The target is a bacterial protein of the TerB tellurite resistance family, possibly a single domain of it. The binder is a 118-residue nanobody, numbered sequentially rather than by an antibody scheme.

Target sequence: MTMNLSERDKFNYFKNLAVIAIKNIHNLNKELLGYYANKLEISKTELEAISPDELLNYEFQQLDNNNFNLELLCDAVTIVCSKGEGNVDEKQYLACVELAGVLNYNQQTVDKTIENFFEISRKRNQKIINRDINFV

Starting nanobody: QVQLVEYGGGSVQAGGYLRLSCVASGSISRFLLMGWYRQAPGKERELVASILANGRTYYADSVKGRFTISRDNAKNTVYLQMNSLKPEDTAVYYCAATSLANLGDDYWGQGTQVTVSS

Co-folded model of the target and the binder:
Amino acid sequence: MTMNLSERDKFNYFKNLAVIAIKNIHNLNKELLGYYANKLEISKTELEAISPDELLNYEFQQLDNNNFNLELLCDAVTIVCSKGEGNVDEKQYLACVELAGVLNYNQQTVDKTIENFFEISRKRNQKIINRDINFV
Amino acid sequence: QVQLVEYGGGSVQAGGYLRLSCVASGSISRFLLMGWYRQAPGKERELVASILANGRTYYADSVKGRFTISRDNAKNTVYLQMNSLKPEDTAVYYCAATSLANLGDDYWGQGTQVTVSS
């Protein structure tokens, strides 16, 4: 949709994110994963073709088009930080650092991205509270 | 498209046991996650136990050591073995399943009543 990703890259993009998400099974953010599937224009039929075993055994993959590496890392951090409480699940964090390495980033880049997420999220939450009064 | 039906509810004395079954109308191997939730009158629905497709399990603190979740792919069934039942376990128990195709909109059963008397 918004990205010029090959079919291989769009599915690996999504599966990289899904692996991080499922590291926190008891707090799995299903709606956020659904948002990314929709953003990547992955249909329900295409999602059904990804078996649970394939996903649970999936190892992080580089993208053929590495111009999307930073966006992928930012989306991974969004998943890790998605509860908005200032704390992150350790298993999701470690998975995010592992993905970062595959994308030719390091742990310091992950940590800075997390820092920026919480700073931006705090400002956006104040904006969203005003919008919450307006929506519905 | 997929139907989940719970079996095995009923009334039992405290200290007793029950085994719930959740039978799916199709293969459960397609679900990333299946689980049991419960809702007592006047309370919010809460997660009791869940099981990933690879067999990894999770239990709420209130049931650890007493309840066991398991799956049988050949029978398209997920079980909840409930031992050492307490009156506070009294609730309607619901089975739920999540697939990648249905993120954000889980499949739910209609529920089965479990009543534990003192």

The site is mostly helical. It includes the target's hydrophobic F14, I22, L33, L47, P52, L55 and L56, its charged K30, E31, K44 and E48, and loop residues I25, H26, L28 and I50. All structures and binding effects here are computed and would need experiments to confirm them.

Each candidate edits the baseline, the best design so far, and is compared with it.

## Candidate 1

F31E/D106E leaves predicted affinity about unchanged. CDR1 position 31 only grazes target P52 with either side chain. In CDR3, D106 forms a salt bridge with target K30, which the longer glutamate hardly reaches. New contacts elsewhere, including a hydrogen bond from binder S50 to target H26, may compensate. Neither edit is kept.

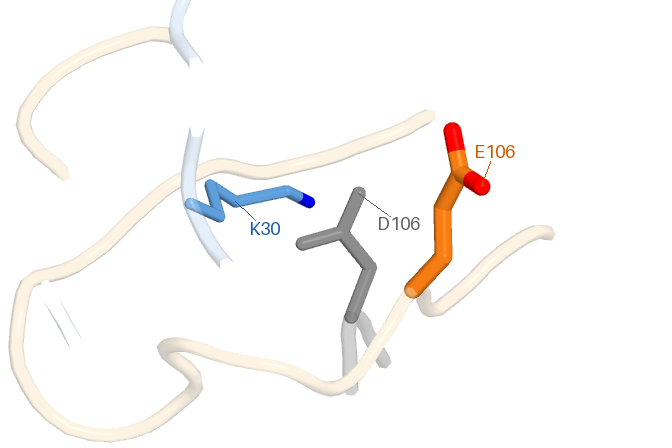
D106E beside target K30, with the old side chain gray, the new one orange and target residues blue. In every panel, a dashed line is a polar contact in that particular model; some don't hold up in repeat predictions, and the text doesn't count them.

## Candidate 2

With L32Y/D106P, computed binding drops sharply. In the baseline, CDR1's L32 rests against target L55 and L56. Proline at 106 removes the charge that pairs with target K30 and could constrain CDR3. The model cannot place this binder reliably, so the new contacts are unknown.

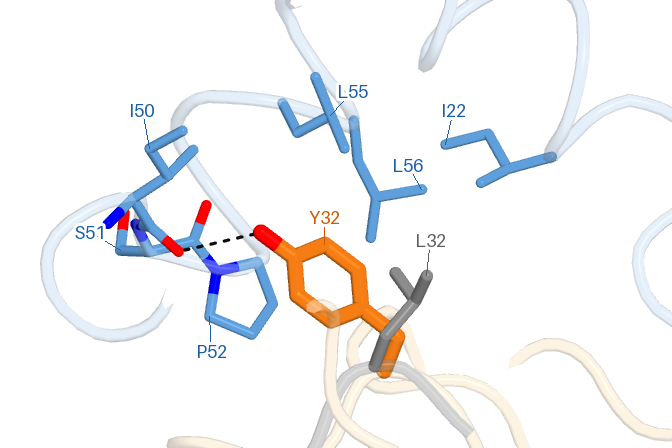
L32Y with target I22, P52, L55 and L56.

## Candidate 3

F31M/L32Y is expected to be a weaker binder. M31 stays peripheral. Y32 hydrogen-bonds to the backbone of target S51 and contacts P52 and L55, but gives up L56. Binder T98 also loses its packing against target K30. The tyrosine may fit less well than leucine, though its effect is not isolated.

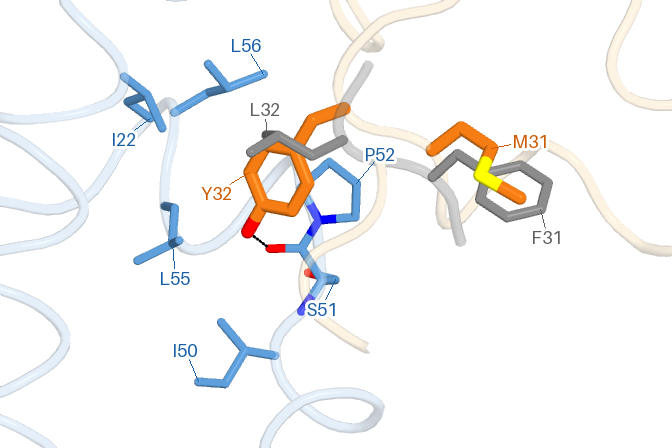
L32Y and F31M with target S51, P52, L55 and L56.

## Candidate 4

Predicted affinity decreases steeply with N54W/L100Y. The baseline's N54, in CDR2, touches target L56, while L100, in CDR3, sits among target F14, L47, I50 and L55. No dependable complex emerges. A larger ring with a hydroxyl may not fit that hydrophobic pocket, but the tryptophan could also be responsible.

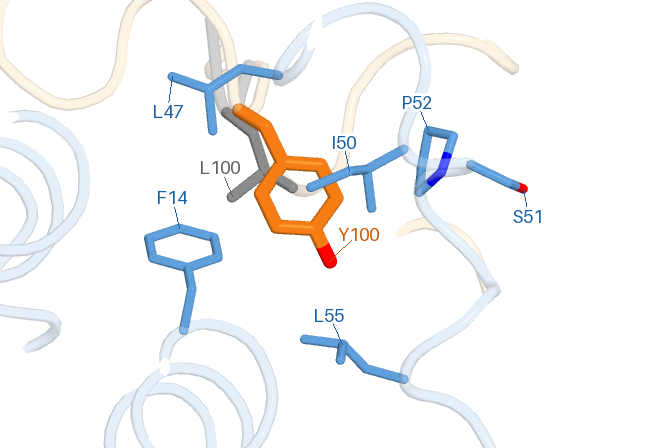
L100Y with target F14, L47, I50 and L55.

## Candidate 5

L52F/N54D/R56S, all in CDR2, is predicted to boost binding. F52 extends leucine's contact with target I25 to I22 and L56, and D54 keeps the contact with L56. Replacing R56 removes a positive charge close to target K91, and S56 hydrogen-bonds to target H26. Relief of repulsion and broader packing are both plausible contributors. This becomes the baseline.

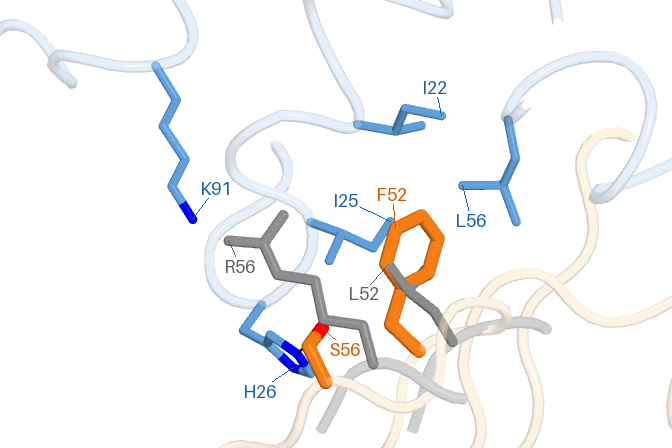
L52F and R56S with target I22, I25, H26, L56 and K91.

## Candidate 6

A101W/L103S is far less likely to bind, by the model. In the baseline's CDR3, A101 lies against target E48, and L103 covers target K30, L33 and G34. The binder now shifts: W101 enters the F14/L47/I50/L55 pocket and S103 moves to target K44. Binder R30 loses its salt bridge to target E48, and T98 its hydrogen bond to K30. Filling the pocket from a different position apparently fails to repay these losses.

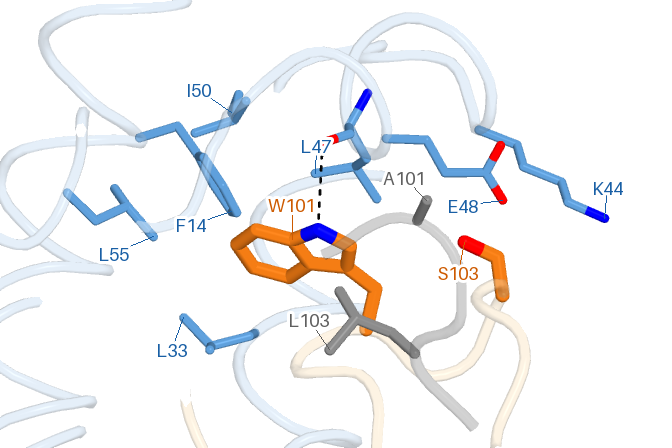
A101W and L103S with target F14, L33, K44, L47 and E48, the old binder overlaid on the new pose.

## Candidate 7

Computed binding goes down with F52L/A53L/T57A in CDR2. L52 retains only target I25, and A57 loses threonine's faint contact with target H26. L53 reaches beyond target P52 to D53 and L56, but binder L100 loses target F14, and the S50 hydrogen bond to H26 disappears. The added bulk may disturb how the other loops sit.

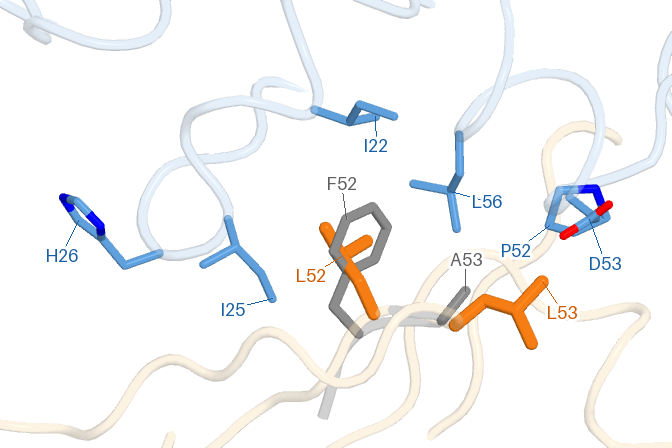
F52L and A53L with target I22, I25, P52, D53 and L56.

## Candidate 8

F52L/D54N/S56D makes little difference to predicted affinity. L52 loses target I22 but keeps I25 and L56, and N54 still meets L56. D56 lacks serine's hydrogen bond to target H26. This suggests that neither the ring at 52 nor that bond is essential, provided position 56 is not returned to a positive charge. The baseline stands.

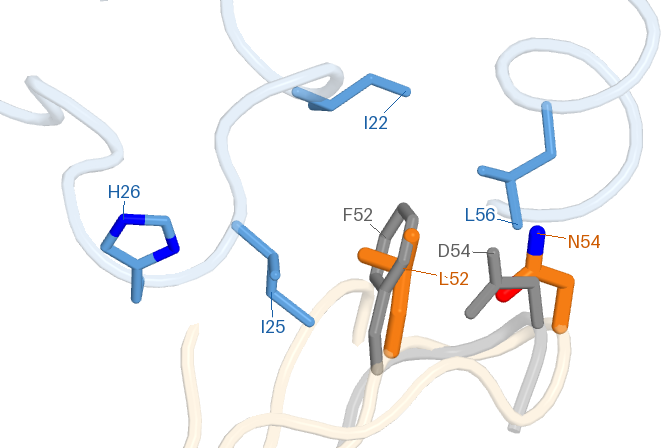
F52L and D54N with target I22, I25, H26 and L56.

## Candidate 9

For L32I/Y58W, computed binding holds roughly level. I32 adds target I25 to its P52 contact, and W58, in CDR2, lies against target H26 as tyrosine does. Both swaps preserve the side chain's general character, and neither is carried forward.

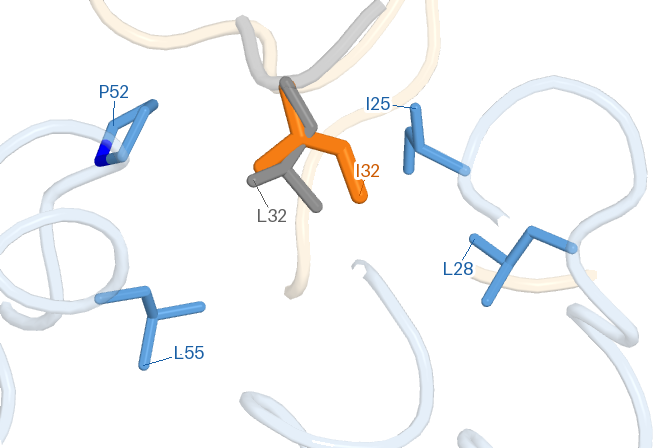
L32I with target I25, L28, P52 and L55.

## Candidate 10

D54W/L103Y is predicted to diminish binding greatly. It puts large rings where the baseline meets target L56 and the K30/L33/G34 surface. The model finds no trustworthy arrangement, so crowding at either position is only a guess.

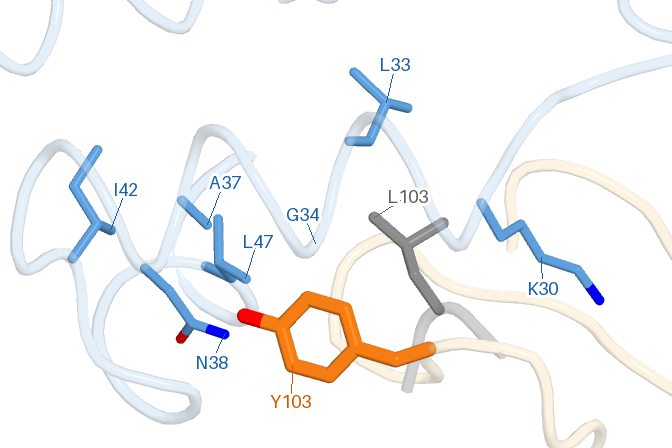
L103Y with target K30, L33, G34 and L47.

## Candidate 11

Predicted affinity increases with F52L/Y58G. L52 keeps only target I25, and G58 just skims I25 and H26. Elsewhere, binder L32 moves from target P52 back to L55 and L56, and framework Y37 gains a hydrogen bond to target K30. Since F52L brings no gain in its earlier combinations, removing the ring at 58 may be what lets the binder settle differently. This is the new baseline.

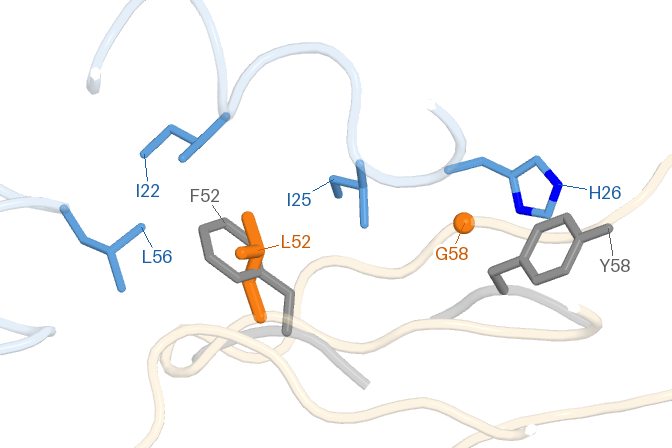
F52L and Y58G with target I22, I25, H26 and L56.

## Candidate 12

D54V/Y59D/L100Y is expected to be a much weaker binder. The edits alter the contact with target L56, a CDR2 residue at the edge of target H26, and the pocket-filling leucine. No reliable pose results. L100Y is common to this and candidate 4, which casts suspicion on it without isolating it.

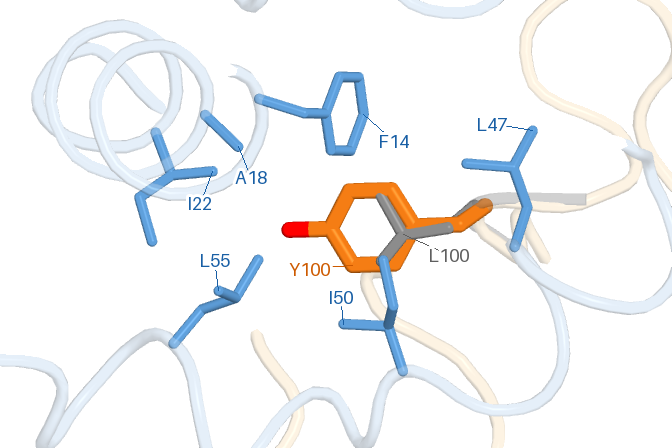
L100Y with target F14, A18, I22, L47, I50 and L55.

## Candidate 13

Computed binding falls a long way with L32M/L33M in CDR1. M32 keeps target L55 and L56 and adds P52, while M33, like leucine, only brushes target I25, L28 and K30. Binder L100 loses target F14, but the contacts otherwise do little to explain so large a drop.

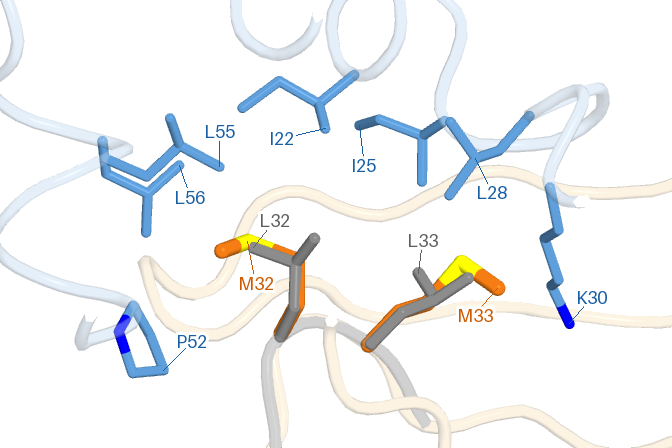
L32M and L33M with target I25, L28, K30, P52, L55 and L56.

## Candidate 14

By the model, F31L/T57A/G58Y is less likely to bind. Positions 31 and 57 remain marginal. The restored Y58 presses against target I25 and H26 and hydrogen-bonds to H26, yet binder L32 loses target L55 and L56, and Y37 loses K30. This reverses gains seen in candidate 11, suggesting that close contact at 58 has a cost elsewhere.

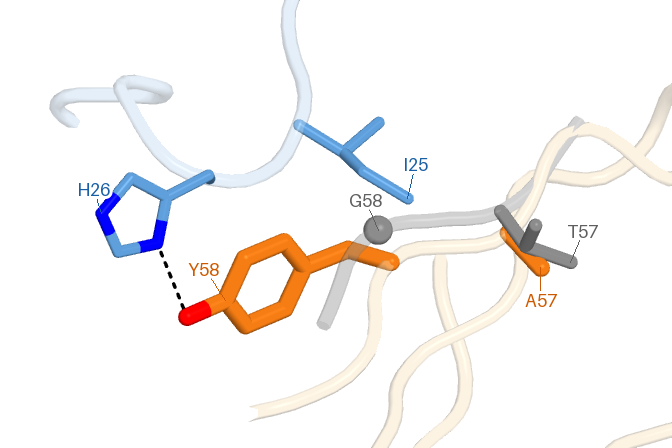
G58Y and T57A with target I25 and H26.

## Candidate 15

L52Y/G58P/L100I brings a large decrease in predicted affinity. Y52 adds target H26 to its I25 contact, and P58 also meets H26. The branched I100 keeps target F14, L47 and I50 but misses L55. Binder L32 again loses L55 and L56, and Y37 its bond to K30. Weaker coverage of target L55 may contribute.

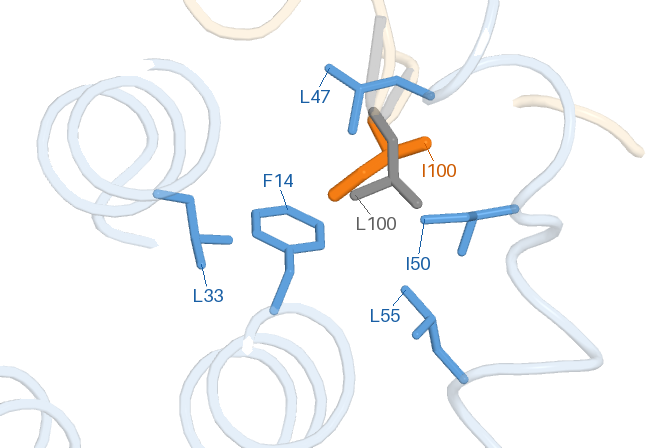
L100I with target F14, L47, I50 and L55.

## Candidate 16

T57L/G104W/D106W is predicted to diminish binding severely. In the baseline, T57 lightly touches target I25, and CDR3's G104 passes near target K30 and E31. W106 cannot keep the salt bridge to K30, and the two tryptophans may crowd the loop, but the modelled complex is too uncertain to tell.

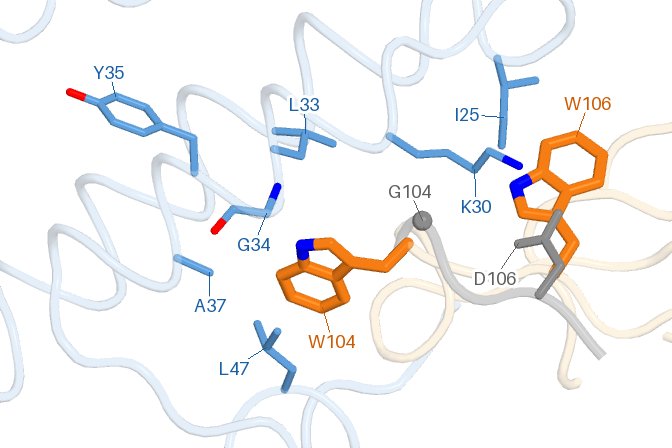
G104W and D106W with target K30, L33, G34 and Y35.

## Candidate 17

With S56A/G58D, computed binding goes down. Position 56 remains at the fringe of target I25. D58 contacts I25 and hydrogen-bonds to target H26, while binder L32 loses target L56 and Y37 loses K30. Even a modest side chain at 58 seems to trade away contacts elsewhere.

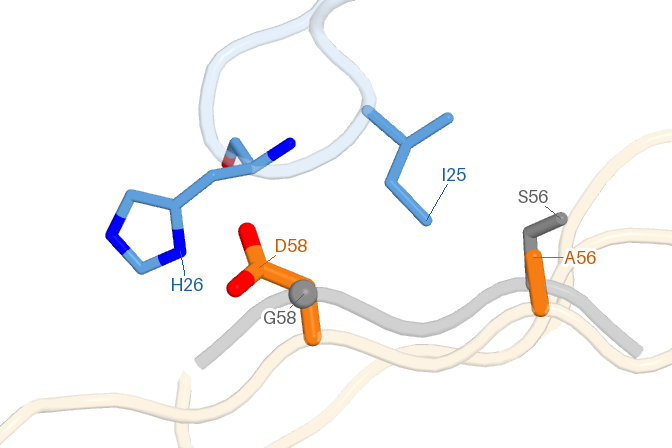
G58D and S56A with target I25 and H26.

## The resulting design

Candidate 11 is the best overall, with a confidently modelled interface and much higher predicted affinity than the start. Its net edits are N54D/R56S/Y58G, position 52 having returned to leucine.

Final nanobody: QVQLVEYGGGSVQAGGYLRLSCVASGSISRFLLMGWYRQAPGKERELVASILADGSTGYADSVKGRFTISRDNAKNTVYLQMNSLKPEDTAVYYCAATSLANLGDDYWGQGTQVTVSS

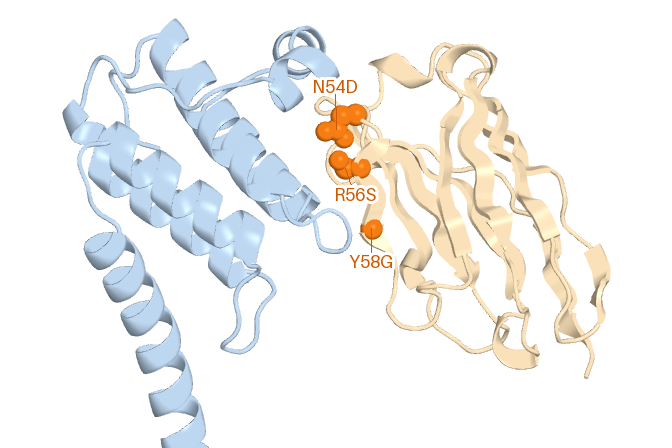
The whole final complex, with the target pale blue, the binder pale orange and side chains that differ from the start as orange spheres.

## What the predictions favor

The predictions favor medium-sized aliphatic side chains on the target's hydrophobic surfaces. Binder L100 fills the F14/L47/I50/L55 pocket, L103 covers K30, L33 and G34, L32 meets L55 and L56, and L52 meets I25. Small A101 fits beside target K44 and E48, and D54 lies against target L56.

Polar contacts surround this core. Binder R30 pairs with target E48, while target K30 takes a salt bridge from D106 and hydrogen bonds from T98 and Y37. Near target H26, which the binder's framework L47 contacts, the model prefers a small residue without positive charge at 56 and glycine at 58.

The changes to avoid are large aromatics at binder positions 54, 100, 101, 103, 104 and 106, and paired methionines at 32 and 33, although all were tested alongside other edits. An added hydrogen bond to target H26 is not expected to help when it costs the contacts with K30 and L56.